The starting design is a nanobody that sits on its target with CDR2 and CDR3 doing most of the work and CDR1 filling in between them. The target is a 4Fe-4S dicluster domain-containing protein from a Bacillota bacterium, one of a family that holds iron-sulfur clusters through cysteines. Nobody has measured any binding here: structures and effects alike are a structure prediction model's output.

Target sequence: MIKLQVKPDRCTGCRSCEVACSLVHSGGCLPKEGRLWIEPKENATAFKPHICRQCRRPRCAAACPSGALVPLPEGGARLDPEKCSGCGCCVEACPFGYLRLSSLTNTPLICDLCSDRPGGPACAETCGEKAVVVKEV

Starting nanobody: QVQLVESGGGLVQPGGSLRLSCAASGSSFTYDLMGWYRQAPGEQRESVASMDEDGWPRYADSVKGRFTISRDNAKNTVALQMNSLKPEDTAVYYCHADYYDDYYDDLYWGQGTQVTVSS

Predicted complex (target, then binder):
């Protein structure tokens, strides 16, 4: 069982993780369609990869009126896009603000830890500074 | 037992400022998230501002540019500097802190402090 660990003090703001995530999940270099993003501090003095915390009791799933976000036993939630109405309740419910809607599908861009990818999370794989790493739990 | 204590509420004229403070006691751990919600009479409680353990803030759109959240992890305190206050900011403001350590959500709330913006 894995989680992602974010170490903001190592992040240079290069955004390679955004590109890698979008390539895996949208099939193109569309950083705004990634399931994570780099958030600079005011004045761009520091950077943090904003990546889903895979919460044990995800508020995003609890807020979904159609049941499109299904909580997982190990943490996080999985999207059933056929049930999603695009209402954005999940975005407002995330206490960290780590969720946004795709402009292409109008559904939440929720991290699944690249569960279908043989190499695991692409964001951690591409991060040369190790600001995003895979953590065994 | 974790207790959250707010201070700094009160009555202020439109355009004025207030600073809310909140201290969490009863634990030595660093909370994953600390911040502020508010509730006006007859309305649902809404998020105002929050800050994660690494110091990244999040603000409601209605308060961006006017409110500034700050946090001291060593003291387990969070503060909200509220400038350019408007009558629509009138509400009870609640401090909250989240800690994710087990199979329960550990969400803690303060008792609330009244903020009234009126001439």
């Amino acid at each position: 069982m894995i989680k992602l660990q974010v170490k903001p003090d190592r992040c240079t703001g290069c955004r390679s993780c955004e590109v890698a995530c979008s390539l895996v999940h949208s099939g193109g270099c569309l950083p705004k369609e990634g399931r994570l993003w780099i958030e600079p501090k005011e004045n761009a003095t520091a950077f943090k990869p904003h990546i889903c915390r895979q919460c044990r009791r995800p508020r995003c799933a609890a807020a979904c009126p159609s049941g499109a976000l299904v909580p997982l036993p190990e943490g996080g939630a999985r999207l059933d896009p056929e049930k999603c109405s695009g209402c954005g309740c999940c975005v407002e419910a995330c206490p960290f603000g780590y969720l946004r809607l795709s402009s292409l599908t109008n559904t939440p861009l929720i991290c699944d830890l690249c569960s279908d990818r043989p190499g695991g999370p692409a964001c951690a794989e591409t991060c040369g500074e190790k600001a995003v790493v895979v953590k065994e739990v | 037992q974790v207790q959250l204590v707010e201070s700094g509420g009160g009555l202020v004229q439109p355009g004025g400022s207030l600073r809310l403070s909140c201290a969490a006691s009863g634990s030595s751990f660093t909370y994953d998230l600390m911040g502020w919600y508010r509730q006006a009479p007859g309305e649902q409680r809404e998020s105002v501002a929050s800050m994660d353990e690494d110091g990244w803030p999040r603000y409601a759109d209605s308060v961006k540019g006017r409110f500034t959240i700050s946090r001291d992890n060593a003291k387990n305190t969070v503060a909200l500097q509220m400038n350019s206050l408007k009558p629509e900011d009138t509400a009870v403001y609640y401090c909250h802190a989240d800690y994710y350590d087990d199979y329960y959500d550990d969400l803690y709330w303060g008792q609330g402090t009244q903020v009234t913006v009126s001439s």

Numbering is sequential along each chain. W56 of the binder's CDR2 is the big anchor, lying against target residues P8, E39, K41, A46, F47, K48 and H50. Around it, binder acids face target bases: D52 and D54 pair with K48, E53 and D32 with R53, and D98 with R59. L33 covers P95 and F96, Y100 reaches R59 and F96, and R58 sits by C94 and G97. Each variant below is compared with the incumbent, the best design so far.

### Variant 1: D to S at position 32, Y to Q at position 100

This pair of replacements, one in CDR1 and one in CDR3, is expected to help, so both are carried forward. D32 had a salt bridge with the target's R53 and contact with F96; S32 keeps F96 and makes a hydrogen bond to R53. Y100 touched R59 and F96, while Q100 hydrogen-bonds to R53 instead. Elsewhere, the binder's D102 now pairs with K135 and D106 with R57. Those new salt bridges may explain the gain, but the two replacements came together, so neither can claim it.

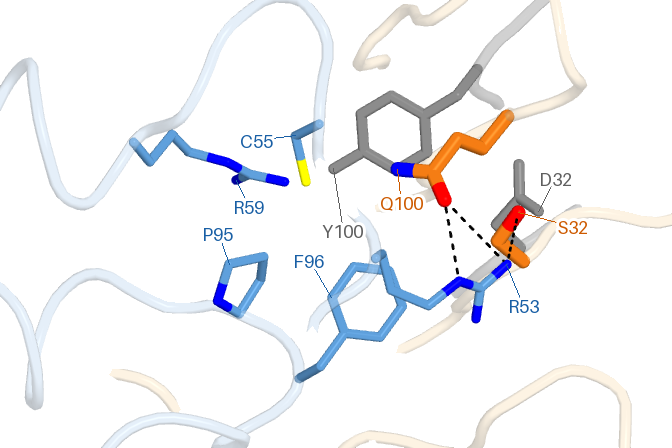
Close-up of D to S at position 32 and Y to Q at position 100, with old side chains in gray, new ones in orange, and target residues R53, C55, R59, P95 and F96 in blue. Here and below, any dashes link polar atoms that lie close in one sampled model; the text follows the consensus of the predictions, so the two can differ.

### Variant 2: W to L at position 56

Swapping the CDR2 tryptophan for leucine is predicted to weaken binding by a large margin, and the incumbent stays. W56 covers a broad patch of the target, from P8 to H50, and its side chain hydrogen-bonds to the backbone of E39. With L56 the model doesn't settle on a reliable placement, so there are no new contacts to read. A likely reason is size: leucine is smaller, and it can't form that hydrogen bond.

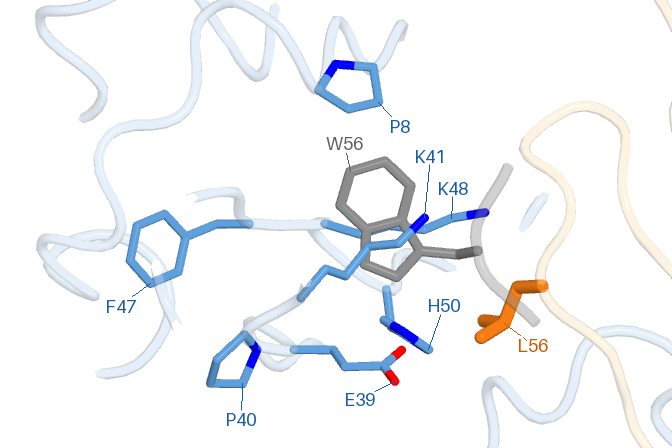
Close-up of W to L at position 56, with target residues P8, E39, P40, K41, F47, K48 and H50.

### Variant 3: L to E at position 107

Here a CDR3 leucine becomes glutamate, and the result is expected to be a stronger binder. E107 joins the incumbent. L107 made only slight contact with the target's R59, whereas E107 forms a salt bridge with it. The gain probably comes from opposite charges meeting, where a greasy side chain had little to offer an arginine.

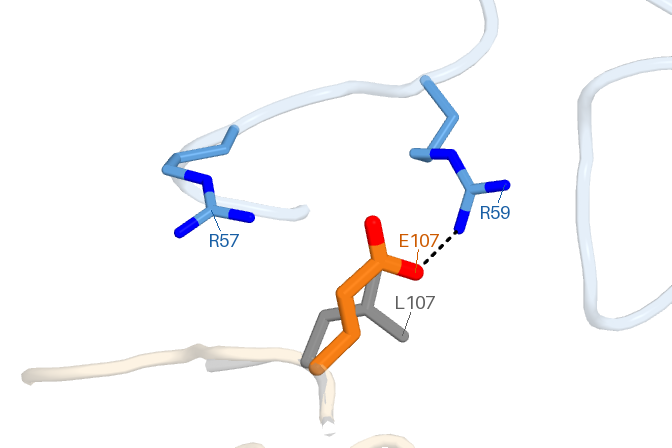
Close-up of L to E at position 107, with target residues R57 and R59.

### Variant 4: L to T at position 33

Threonine in place of this CDR1 leucine is predicted to impair binding severely, so L33 stays. The local contacts look decent: T33 still touches the target's P95 and F96, and adds a hydrogen bond to the backbone of P95. Further away, D54 loses P8, Q100 loses its hydrogen bond to R53, and Y103 loses V137. Perhaps the smaller, more polar side chain is a poorer match for a proline and a phenylalanine, and the extra hydrogen bond doesn't make up for it.

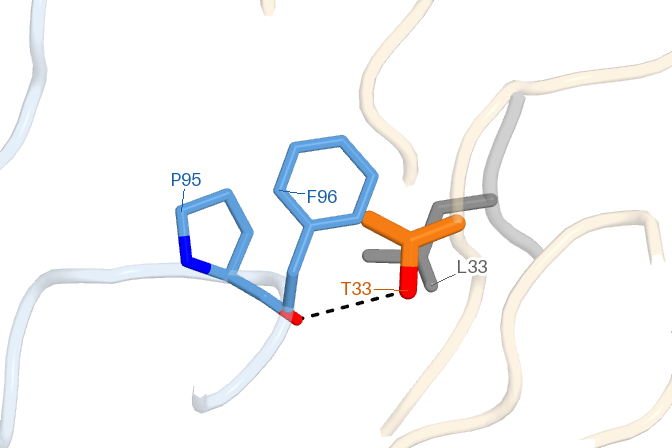
Close-up of L to T at position 33, with target residues P95 and F96.

### Variant 5: S to G at position 50

Trimming this CDR2 serine to glycine is expected to make next to no difference, and the incumbent is kept. S50 only grazes the target's P95, and G50 has no lasting contact at all. It looks as if there was little here to lose.

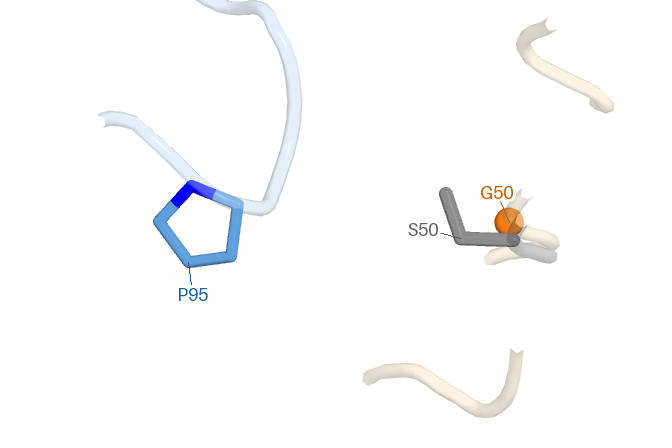
Close-up of S to G at position 50, with target residue P95.

### Variant 6: Q to Y at position 100

Putting tyrosine back at this CDR3 position, now with S32 and E107 in place, is predicted to weaken binding greatly. Q100 stays. On paper Y100 does more than Q100: it keeps the hydrogen bond to the target's R53 and adds contact with R53 and F96. But D52 loses its hydrogen bond to Y98, and Y103 loses V137. The bulkier aromatic ring may disturb its surroundings, though the contacts alone don't prove it.

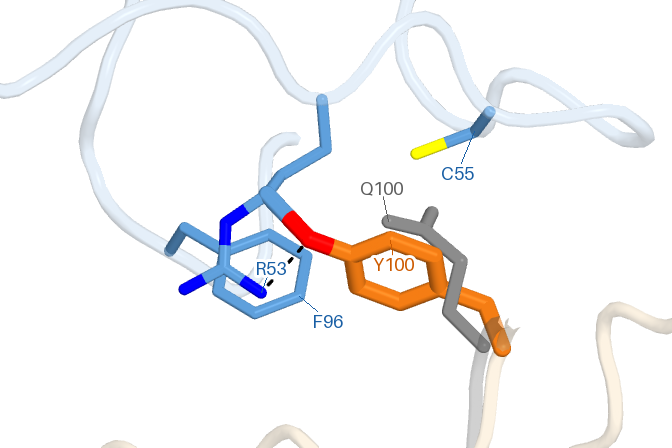
Close-up of Q to Y at position 100, with target residues R53, C55 and F96.

### Variant 7: D to R at position 105

Reversing the charge at this CDR3 position is expected to hurt badly, and D105 is retained. The aspartate's side chain hydrogen-bonds to the backbone of the target's R56 and R57 and rests against R56. R105 has only faint contact with R57, and nearby Q100, D102 and Y103 each lose a contact too. The simplest inference is repulsion, since this stretch of the target is full of arginines.

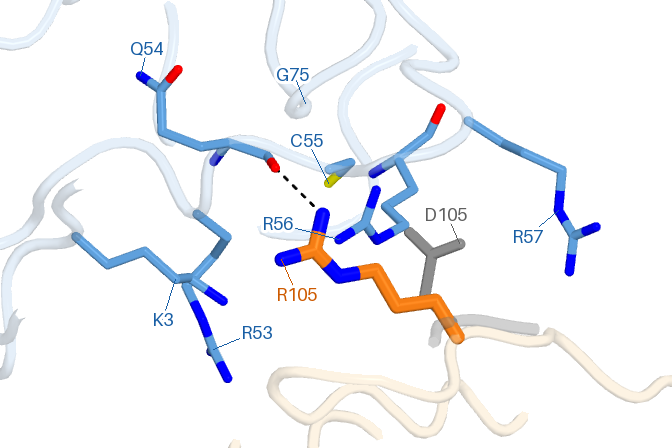
Close-up of D to R at position 105, with target residues K3, R53, Q54, C55, R56, R57 and G75.

### Variant 8: D to Y at position 106

Tyrosine next door, at position 106, is predicted to impair binding, so the incumbent doesn't change. D106 has a salt bridge with the target's R57, and Y106 merely brushes that residue. Losing the charge pair may be part of the cost. Three CDR2 contacts also go: D52 to Y98, D54 to K48, and the G55 backbone hydrogen bond to K41. The contacts don't show why a CDR3 replacement reaches that far.

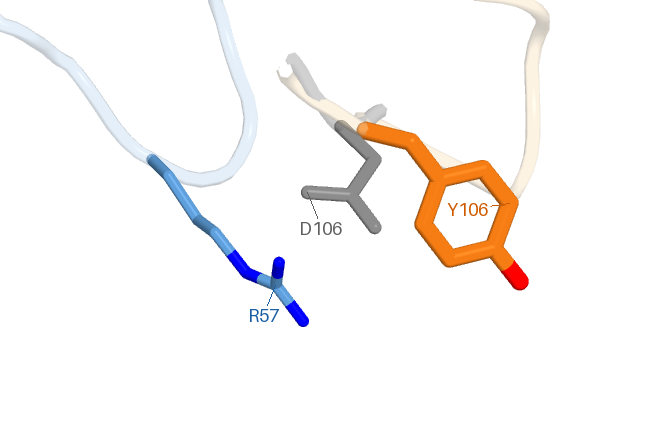
Close-up of D to Y at position 106, with target residue R57.

### Variant 9: R to V at position 58

With valine replacing the arginine at the end of CDR2, the design is expected to be a weaker binder, and R58 remains. The arginine lies against the target's G97; V58 has only light contact with F96 and G97, and Y103 loses V137. Valine is shorter and uncharged, which probably leaves this edge less well covered.

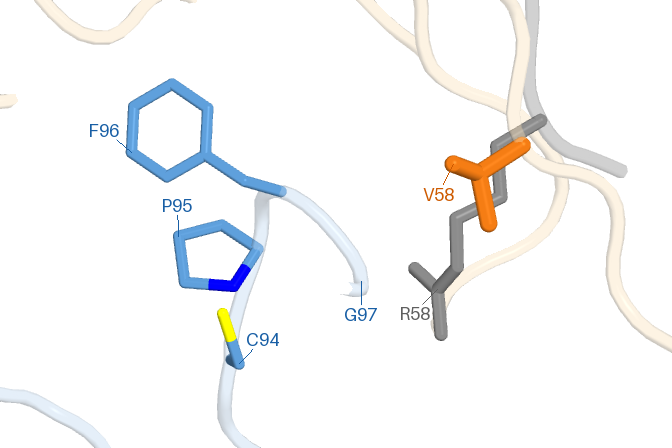
Close-up of R to V at position 58, with target residues C94, P95, F96 and G97.

### Variant 10: R to E at position 58

Glutamate at the same position is expected to hurt, and by a lot. R58 stays again. The arginine's contact with the target's G97 has no dependable replacement, because the model gives no trustworthy pose for E58. Reversing the charge seems to suit this spot poorly, but without a pose the cause stays open.

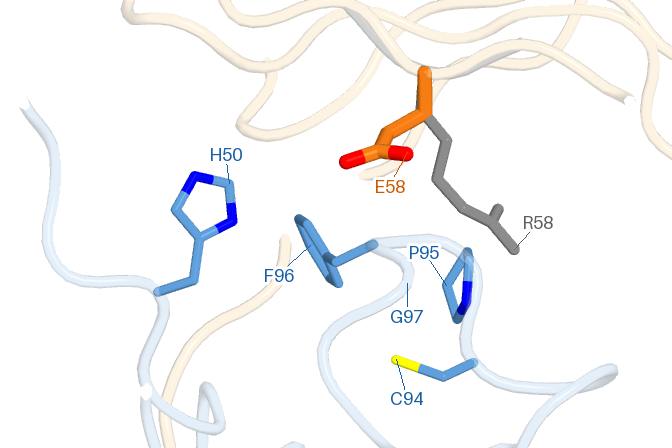
Close-up of R to E at position 58, with the variant laid onto the earlier design's pose and target residues H50, C94, P95, F96 and G97.

### Variant 11: D to A at position 105

Alanine at position 105 is predicted to weaken binding, so the aspartate is kept. A105 only skims the target's R56 and R57, and the side chain's hydrogen bonds to their backbone are gone. Q100 also loses its hydrogen bond to R53, and Y103 its backbone hydrogen bond to R56. Alanine brings no repelling charge, so the likely cost is the loss of the acid itself.

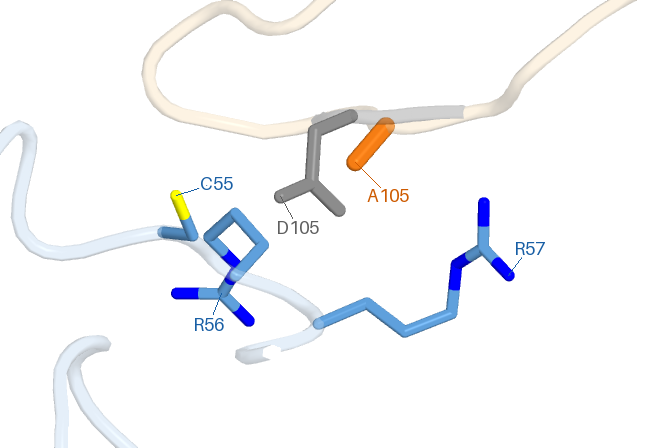
Close-up of D to A at position 105, with target residues C55, R56 and R57.

### Variant 12: R to K at position 58, D to Q at position 106

These two replacements together are predicted to leave binding about where it was, and neither is adopted. K58 still rests against the target's G97, as R58 does. Q106 makes no stable contact, so the salt bridge from D106 to R57 is lost. Lysine keeps the length and positive charge, which may be why it's tolerated. Since the two came as a pair, one could be masking the other.

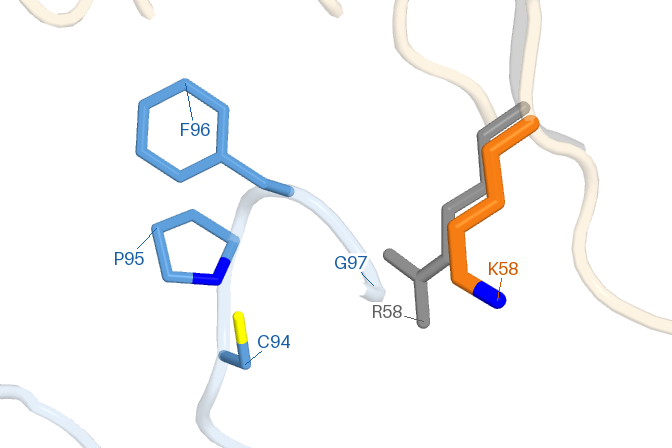
Close-up of R to K at position 58, with target residues C94, P95, F96 and G97.

### Variant 13: D to S at position 52

Serine for this CDR2 aspartate is expected to make a much weaker binder, and D52 stays. The aspartate has a salt bridge with the target's K48 and a hydrogen bond to Y98; S52 manages only a hydrogen bond to K48. G55 loses K41, and W56 loses both P8 and its hydrogen bond to the backbone of E39. A neutral serine probably can't replace the charge opposite that lysine.

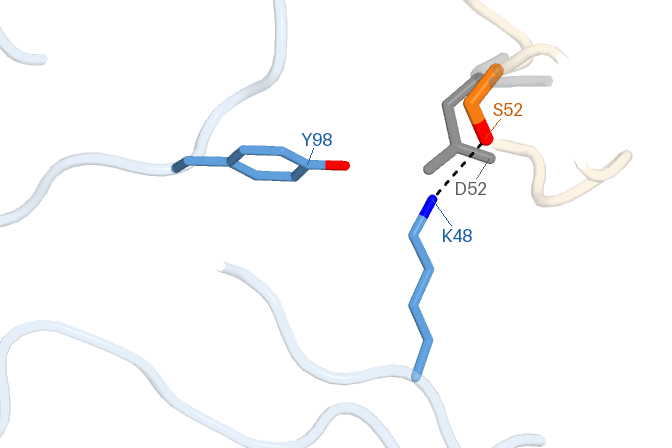
Close-up of D to S at position 52, with target residues K48 and Y98.

### Variant 14: H to R at position 96

Arginine in place of this CDR3 histidine is predicted to strengthen binding, and R96 is carried forward. H96 had no steady partner. R96 lies against the target's P95, but it also sits near R59, a like charge that would normally count against it. Meanwhile D105 gains a salt bridge with R59 and contact with R57, while D106 loses its salt bridge with R57 and Y103 loses V137. The new D105 contacts may outweigh the awkward charge, though that's only a guess.

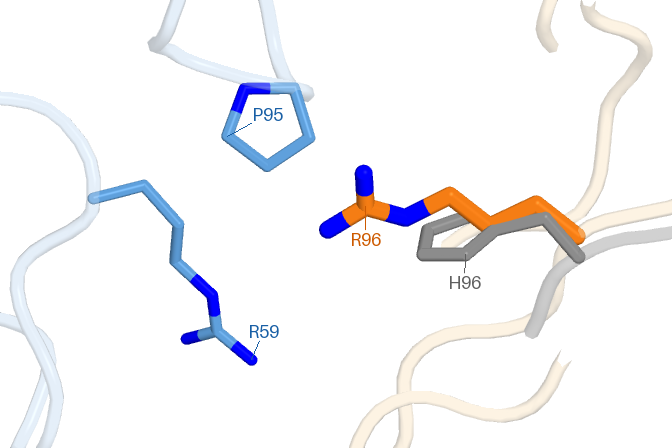
Close-up of H to R at position 96, with target residues R59 and P95.

### Variant 15: S to K at position 50, Y to K at position 103

Two lysines, one in CDR2 and one in CDR3, are together expected to hurt, so the incumbent holds. K50 does well locally, touching the target's P95 and hydrogen-bonding to its backbone. K103 only just meets R56, and the backbone hydrogen bond Y103 made there is lost. A positive charge beside an arginine is a plausible culprit, but the pair can't be separated.

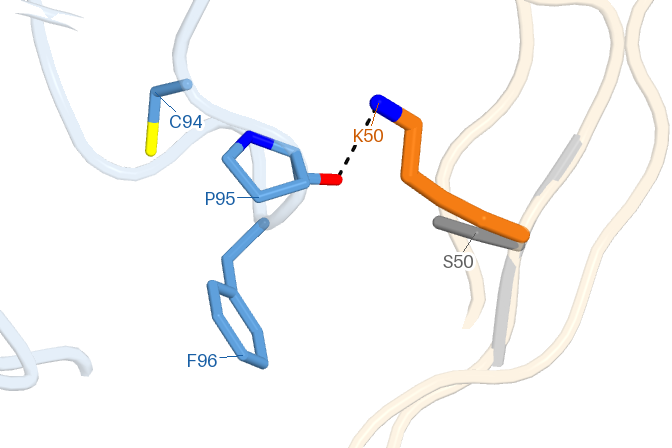
Close-up of S to K at position 50, with target residues C94, P95 and F96.

### Variant 16: R to E at position 96

Glutamate at position 96 is predicted to impair binding relative to R96, and the arginine is kept. E96 does form a salt bridge with the target's R59, and D106 regains its own with R57. However, D105 loses its salt bridge with R59 and its contact with R57, and contact with P95 goes as well. R59 already has acidic partners in D98 and E107, so another acid may add little.

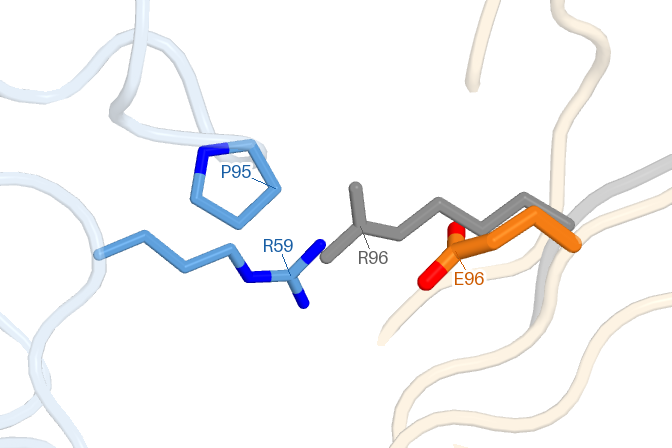
Close-up of R to E at position 96, with target residues R59 and P95.

### Where it ends up

The best design is the incumbent from variant 14, carrying S32, R96, Q100 and E107. It is predicted to bind far more strongly than the starting nanobody.

Final nanobody: QVQLVESGGGLVQPGGSLRLSCAASGSSFTYSLMGWYRQAPGEQRESVASMDEDGWPRYADSVKGRFTISRDNAKNTVALQMNSLKPEDTAVYYCRADYQDDYYDDEYWGQGTQVTVSS

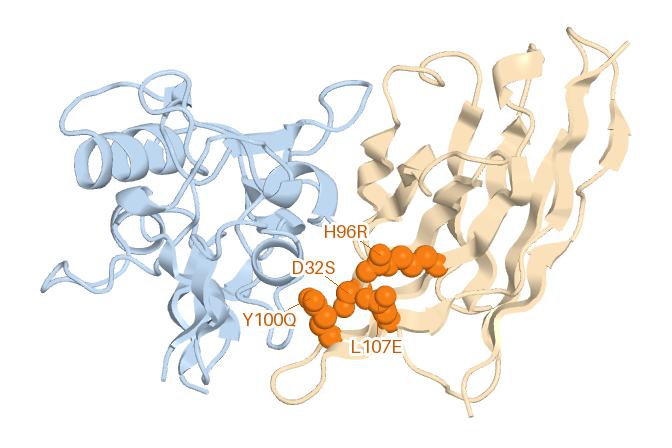
The whole final complex, with the target in pale blue, the binder in pale orange, and the side chains that differ from the start as orange spheres.

### What this target wants from a binder

The predictions favor a large aromatic side chain at position 56, spread over the patch from P8 to H50, and a greasy one at 33 against P95 and F96. They also favor acids facing the target's bases: D52 at K48, D105 along R56, R57 and R59, and E107 at R59. At 105, both alanine and arginine are expected to cost binding, arginine more.

Position 58 seems to want a long, positive side chain. Valine is predicted to hurt and glutamate to hurt more, while lysine looks tolerable, though it was only tried alongside Q106. At 100, glutamine is favored over tyrosine once S32 and E107 are present; what S32 contributes alone is unknown. At 96, arginine is favored over both histidine and glutamate, despite its like-charged neighbor.

Not every acid matters equally. D106 can lose its salt bridge without an expected penalty in some settings, yet tyrosine there is predicted to hurt. Position 50 tolerates glycine, and its lysine result is tangled up with the one at 103. The main things to avoid are shrinking W56, making position 33 polar, and removing the acids at 52 or 105. A new contact isn't enough by itself, either: T33, Y100 and E96 all gain one and are still expected to bind less well.